# Side-chain changes in a minibinder against a putative secreted protein

The target was a putative secreted protein, and the sequence used may represent one domain of it.

Target sequence: MKLKQTILAGLLMAPFFTHSAVTVEVPTGLQMLTVNGKDAGYSNFGFDSNKNIQLEDGVNQIAFRISKIVRETGQEKTKYKSQPMVATFYGKDALITFKVPNITTLAEGSVYNDNPTFELIVKSGEINNIAKGQLGVTFALAADLEKEIATFNKTKAPASLANYQKIAPEVPTLSGDSYTDLKASFKAASLEERKKFLTWAISNLDE

Starting design, a 72-residue minibinder: SPPEYAIDDIDEFERFVRAVRKYARIGDEFELYFDRDFDLDAAREILREYGLDDYEIEPDDGFLRLRLRKRR

This is the structural model for those sequences.
């Protein structure tokens, strides 16, 4: 009788050591717009006491922008909001953040808006098949962000869910090693994209 | 100094206020920047509705700046 209770207690302790989720640390100056097709709501602000967003393992999609106070001419403050960006990726038991340039002036922000870029930084765990995109300046002006992201997800953009699911999903873990990550991205691309890339790359080997 | 937020319209402001109610800790401080033509009457009503009564609104470099503290 008492031995059965001890064994049961041991079994109950095992679940405390494992769980699987994708955690996103929201950097200061980033505003979340949608998370997995839903309006980010009150989670779209990176407060010091609550910087993290918890997601399930699997395919995740996050739309965001830079939203901060910058300087115009001299020391005058002005509002800056970038063109919205989107990341679609597979994650498992992972901790990630996003890295964007440190924009401090309106002029820098204006240049950035023409072709915004970001990096998805993997701090731990498994992240695969990262696709990125730009949503256009009118995305965040819409009254219904969920409808806007649903419309985006019907396009041919690499980060669109319709197109993302057509790419070969068997790309393994992104390691942070440049050569390994390049090979993984190339293997994930379609035959037509691979041919196009090789043609370009061969033509650009010489400086 | 407190984190600074750019607020464009009343809907974005209400989202921010809801986030402060649910997410911010007591004692947290924020600075919000509005355009000069922002609807301050609507903003004050939203703050009252969500029980945020410790704030000051002042001009700053062609903006309206709201300094907000969560007291409860």
């Amino acid at each position: 009788m008492k031995l059965k209770q001890t064994i049961l207690a041991g079994l109950l302790m095992a679940p405390f050591f494992t769980h699987s989720a994708v955690t996103v640390e929201v950097p200061t100056g980033l505003q979340m717009l949608t998370v997995n097709g839903k309006d980010a709501g009150y989670s779209n602000f990176g407060f010091d006491s609550n910087k993290n967003i918890q997601l399930e393992d699997g395919v995740n999609q996050i739309a965001f922008r830079i939203s901060k106070i910058v300087r115009e001419t001299g020391q005058e403050k002005t509002k800056y909001k970038s063109q919205p960006m989107v990341a679609t990726f597979y994650g498992k038991d992972a901790l990630i953040t996003f890295k964007v340039p440190n924009i401090t002036t309106l002029a820098e922000g204006s240049v950035y808006n023409d072709n915004p870029t970001f990096e998805l930084i993997v701090k731990s765990g498994e992240i695969n098949n990262i696709a990125k995109g730009q949503l256009g300046v009118t995305f965040a002006l819409a009254a219904d962000l969920e409808k806007e992201i649903a419309t985006f997800n019907k396009t041919k953009a690499p980060a669109s869910l319709a197109n993302y699911q057509k790419i070969a999903p068997e790309v393994p873990t992104l390691s942070g090693d440049s050569y390994t990550d390049l090979k993984a991205s190339f293997k994930a691309a379609s035959l037509e994209e691979r041919k196009k890339f090789l043609t370009w790359a061969i033509s650009n080997l010489d400086e | 100094s407190p984190p600074e937020y750019a607020i464009d319209d009343i809907d974005e402001f209400e989202r921010f206020v809801r986030a402060v109610r649910k997410y911010a800790r007591i004692g947290d401080e924020f600075e919000l920047y509005f355009d000069r033509d922002f609807d301050l009457d609507a903003a004050r009503e939203i703050l009252r509705e969500y029980g945020l009564d410790d704030y000051e609104i002042e001009p700053d470099d062609g903006f309206l700046r709201l300094r907000l503290r969560k007291r409860r």

The site on the target combined strand residues, including Ile69, Lys77, Lys79 and Lys81, with a loop region containing Asp39, Tyr42, Phe45 and Phe47. All structures and outcomes described here came from computational prediction, and none was measured in an assay.

## Arginine 18 to phenylalanine and lysine 22 to arginine

The first trial changed arginine 18 to phenylalanine and lysine 22 to arginine, and the predicted verdict was an improved binder. In the binder's first helix, Arg18 had only grazed target Tyr42, whereas Phe18 packed against it. Lys22 had leaned on that tyrosine, but Arg22 made no lasting contact. Pairing aromatic rings may have helped, although neither change was tested alone. Both were carried forward.

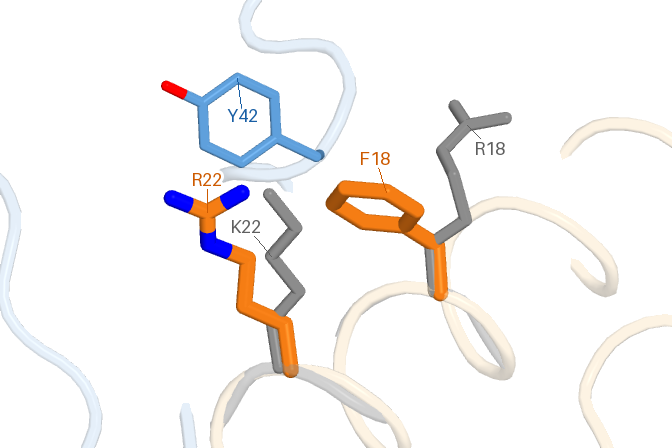
Arginine 18 to phenylalanine and lysine 22 to arginine near target Tyr42, with the old binder laid onto the new pose, old side chains gray, new ones orange and target residues blue. These views use one predicted model apiece and draw its polar contacts as dashes; only those that persist from model to model count as bonds in the text.

## Tyrosine 33 to arginine and aspartate 61 to glycine

Given tyrosine 33 to arginine and aspartate 61 to glycine, the variant was expected to fall far short of the best design so far. Binder Tyr33, in the second strand, had packed against target Ile69 and Lys77 and hydrogen-bonded to the latter, while the binder's loop residue Asp61 had bonded to that lysine's backbone. The variant could not be placed reliably on the target, and the loss could not be assigned to either change. Both were discarded.

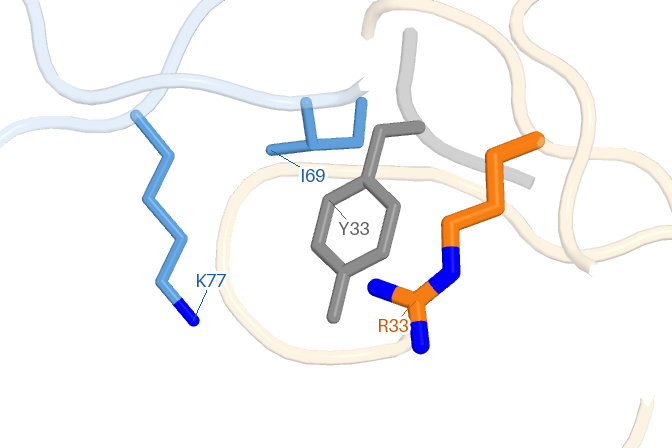
Tyrosine 33 to arginine, with target Ile69 and Lys77.

## Aspartate 8 to glycine

Aspartate 8 to glycine was a predicted setback. From the loop after the binder's first strand, Asp8 had formed salt bridges with target Lys79 and Lys81. Glycine offered no charge to complement them, and the variant's binding position was uncertain. Aspartate was retained.

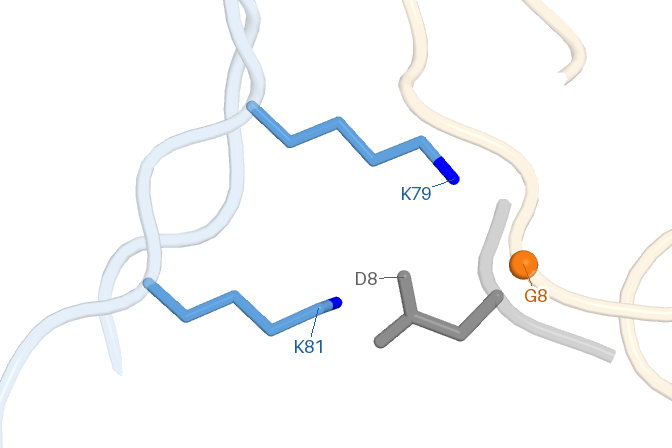
Aspartate 8 to glycine, with target Lys79 and Lys81.

## Aspartate 8 to leucine

For aspartate 8 to leucine, the computed verdict was an impaired binder. Leucine supplied bulk but could not replace the salt bridges to target Lys79 and Lys81, and again no dependable pose emerged. Together with the glycine variant, this suggested that the position needed negative charge more than volume. Aspartate stayed.

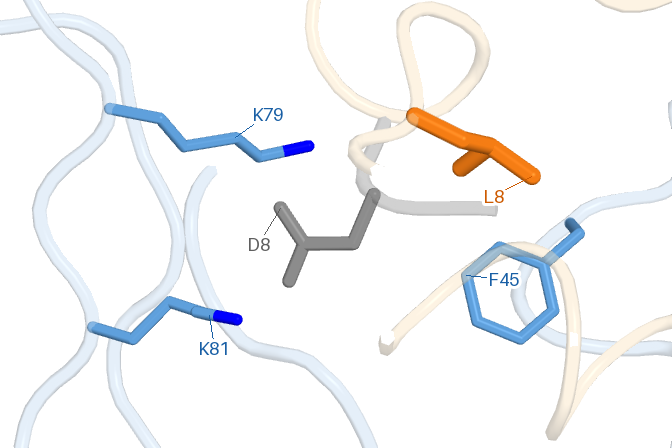
Aspartate 8 to leucine, with target Phe45, Lys79 and Lys81.

## Aspartate 11 to lysine

With aspartate 11 changed to lysine, the variant was expected to surpass the best design so far by a wide margin. Neither side chain, in the binder's first helix, touched the target consistently. Elsewhere, binder Glu4 and Glu12 gained salt bridges to target Arg71 and Arg65, respectively, while binder Tyr5 lost its contacts with target Phe45 and Gly46. The benefit was presumably indirect, and the contacts did not reveal its cause. Lys11 was carried forward.

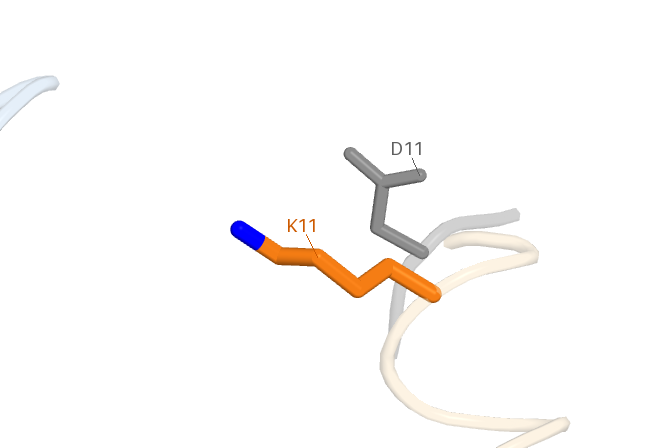
Aspartate 11 to lysine, with no target residue close enough to be drawn.

## Leucine 40 to aspartate

Leucine 40 to aspartate amounted to a large setback in predicted binding. This position in the binder's second helix had no persistent target contact before or after, yet binder Tyr23 lost its packing against target Asn50 and Asn52 as other contacts shifted. A charge in place of a hydrophobic side chain may have disturbed the binder's own fold. Leucine was kept.

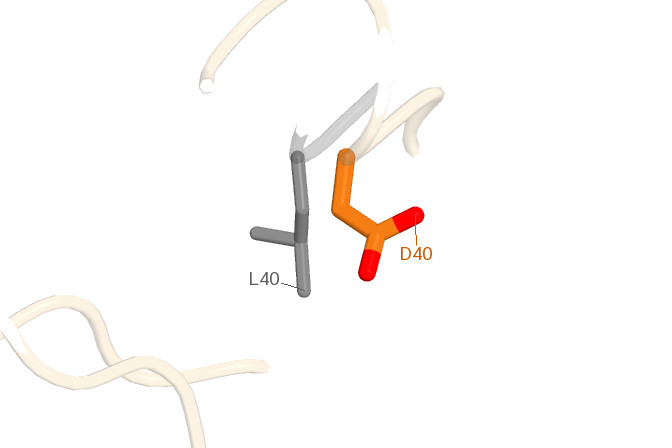
Leucine 40 to aspartate, with no target residue near enough to be shown.

## Aspartate 60 to glutamine

The aspartate 60 to glutamine variant was predicted to be a severely impaired binder. Asp60, in the binder's third strand, had rested against target Lys77 and formed a salt bridge with it. Gln60 kept no regular contact with the target, suggesting that a neutral amide could not hold the lysine as a carboxylate had. The change was rejected.

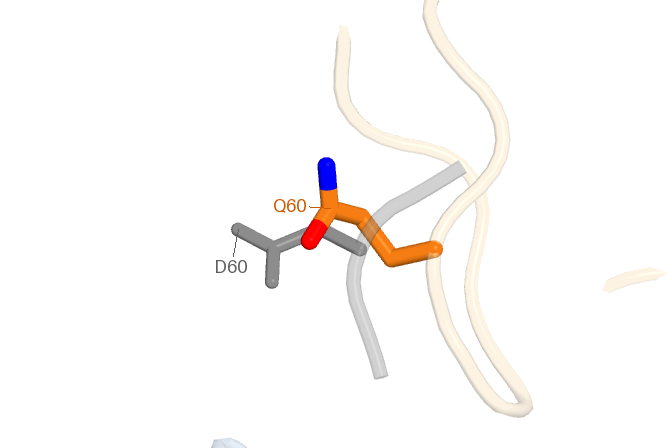
Aspartate 60 to glutamine, with the old binder laid onto the new pose and no target residue close enough to be drawn.

## Arginine 15 to glutamate

Given arginine 15 to glutamate, binding was expected to fall well below that of the best design so far. Arg15, in the binder's first helix, had formed a salt bridge with target Asp39 and lain along target Gly41, Tyr42, Asn44 and Phe45. Glu15 preserved much of that packing and hydrogen-bonded to Asn44, but brought a negative charge close to Asp39. Exchanging attraction for repulsion probably explained the loss, and arginine remained.

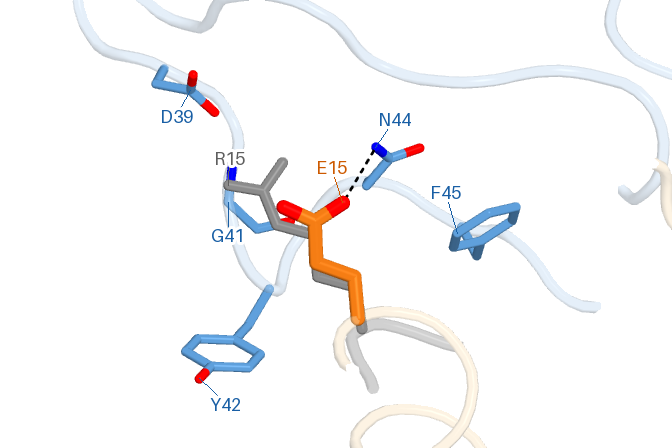
Arginine 15 to glutamate, with target Asp39, Gly41, Tyr42, Asn44 and Phe45.

## Alanine 19 to aspartate

Alanine 19 to aspartate was computed to be a setback. Ala19, also in the binder's first helix, had packed against target Phe45 and Phe47. Asp19 still touched Phe47 and added a hydrogen bond to the Phe45 backbone and a salt bridge to target Lys51. These gains perhaps failed to repay the cost of stripping water from a carboxylate beside aromatic rings. Alanine was retained.

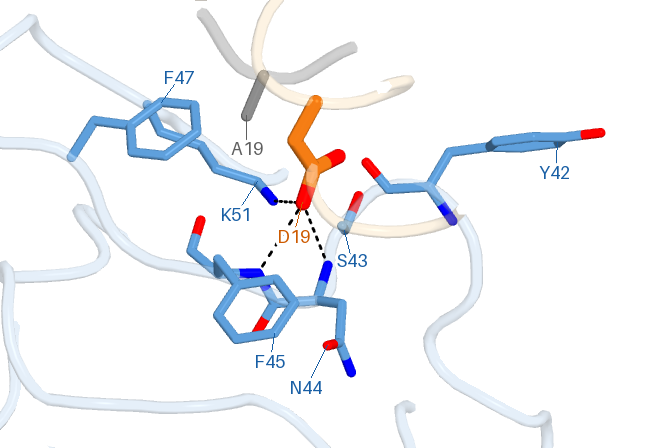
Alanine 19 to aspartate, with target Tyr42, Ser43, Asn44, Phe45, Phe47 and Lys51.

## Tyrosine 5 to serine

For tyrosine 5 to serine, the predicted verdict was a greatly impaired binder. Tyr5, in the binder's first strand, had packed against target Thr28 and Phe47 and hydrogen-bonded to the threonine. The variant's placement was unreliable. Serine kept a hydroxyl group, so the ring's reach and packing surface were probably what was missed. The change was dropped.

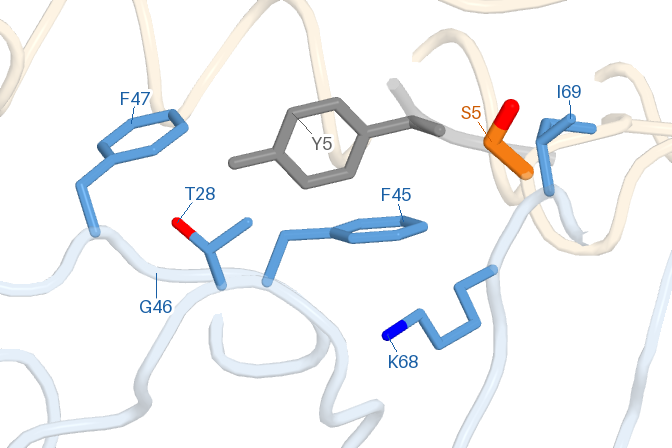
Tyrosine 5 to serine, with the variant laid onto the earlier design's pose beside target Thr28, Phe45, Gly46, Phe47, Lys68 and Ile69.

## Tyrosine 33 to glutamine

With tyrosine 33 changed to glutamine, the variant was expected to trail far behind the best design so far. No trustworthy pose was found. Glutamine can form hydrogen bonds but lacks the ring that had lain against target Ile69 and Lys77. As with the earlier arginine, losing that aromatic surface was a plausible cause, and here position 33 had been changed alone. Tyrosine stayed.

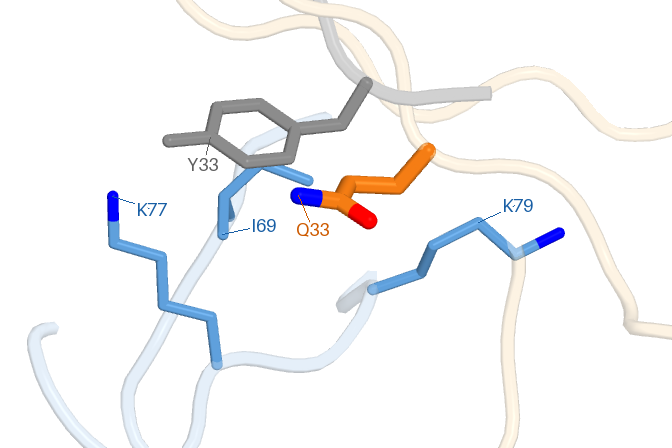
Tyrosine 33 to glutamine, with target Ile69, Lys77 and Lys79.

## Valine 20 to alanine

Valine 20 to alanine was a predicted improvement. Val20, in the binder's first helix, had packed against target Phe47, which Ala20 only brushed. Meanwhile, binder Pro3 came to rest on target Thr28, and binder Arg15 gained a hydrogen bond to target Asn44. The smaller, helix-favoring residue may have let the binder settle more comfortably. Ala20 was carried forward.

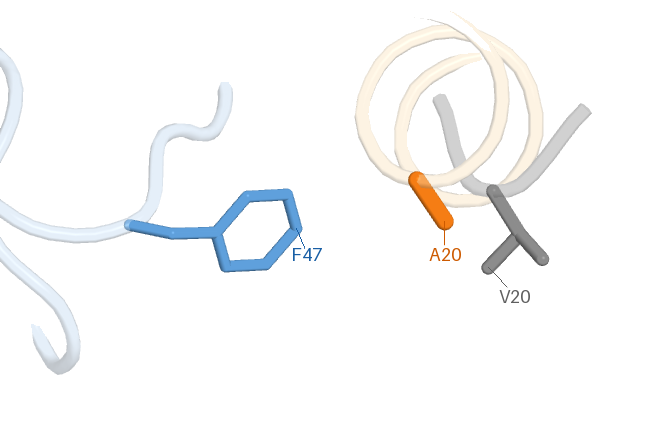
Valine 20 to alanine, with target Phe47.

## Aspartate 60 to leucine

The aspartate 60 to leucine variant was modelled as a much poorer binder. Like glutamine, leucine gave up the salt bridge to target Lys77 and found no stable contact in return. That both polar and hydrophobic replacements fared badly pointed to the negative charge as the important feature. Aspartate was again kept.

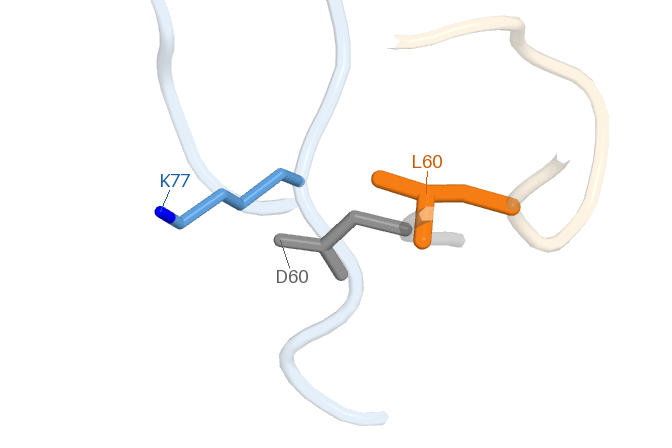
Aspartate 60 to leucine, with target Lys77.

## Phenylalanine 34 to leucine

Given phenylalanine 34 to leucine, the variant was expected to outperform the best design so far. Neither residue, in the binder's second strand, engaged the target steadily, and the Pro3 packing and Arg15 hydrogen bond gained with Ala20 disappeared. The contacts therefore did not explain the improvement, which may have arisen within the binder. Leu34 was carried forward.

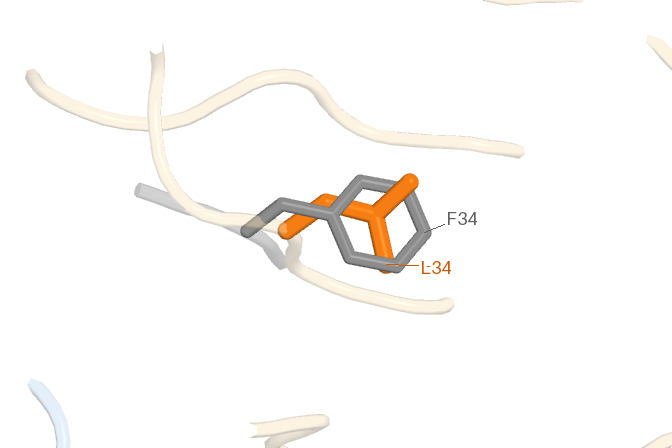
Phenylalanine 34 to leucine, with no target residue close enough to be drawn.

## Glutamate 14 to lysine

Glutamate 14 to lysine was predicted to be a roughly neutral change. Both side chains only skimmed target Tyr42 from the binder's first helix, so charge at this peripheral position seemed to matter little. Glutamate was retained.

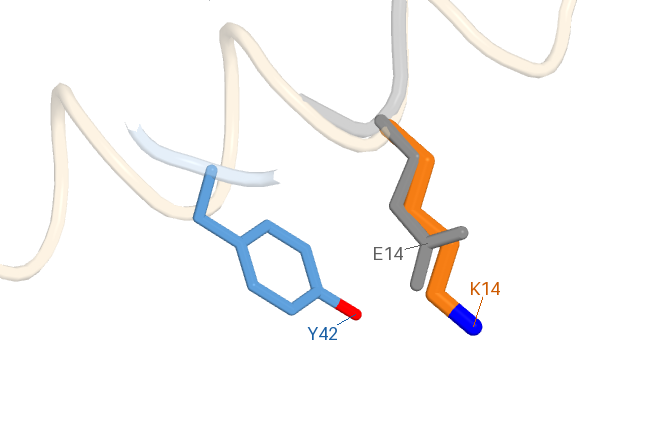
Glutamate 14 to lysine, with target Tyr42.

## The resulting design and the target's preferences

The best design overall carried Lys11, Phe18, Ala20, Arg22 and Leu34. Its interface was modelled with confidence, and it was predicted to bind far better than the starting design.

Final sequence: SPPEYAIDDIKEFERFVFAARRYARIGDEFELYLDRDFDLDAAREILREYGLDDYEIEPDDGFLRLRLRKRR

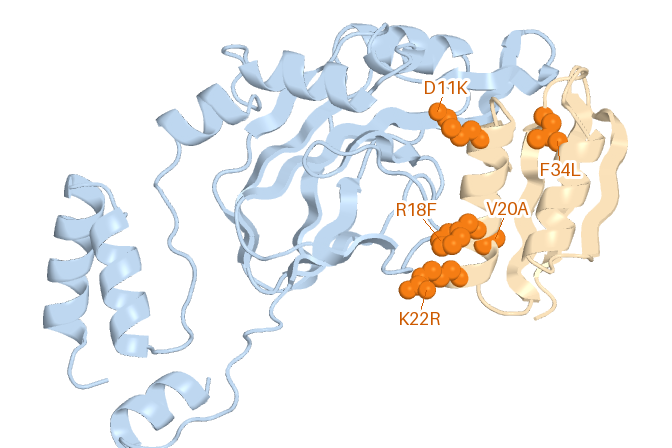
The whole final complex, with the target pale blue, the binder pale orange and side chains that differ from the start as orange spheres.

The predictions favored complementary charges: aspartate at binder position 8 for target Lys79 and Lys81, aspartate at 60 for target Lys77, and arginine at 15 for target Asp39. They also favored aromatic packing, with binder Tyr5 against target Thr28 and Phe47, and binder Tyr33 against target Ile69 and Lys77. Binder Phe18 appeared to suit target Tyr42, although it was introduced only together with Arg22. Beside target Phe47, small nonpolar side chains were preferred at binder positions 19 and 20.

Away from direct contact, the predictions favored binder Lys11, Leu34 and Leu40, for reasons that remained uncertain. They disfavored neutralizing or reversing the paired charges, replacing Tyr5 or Tyr33 with nonaromatic polar residues, and placing aspartate at position 19 or 40, even where it added a salt bridge.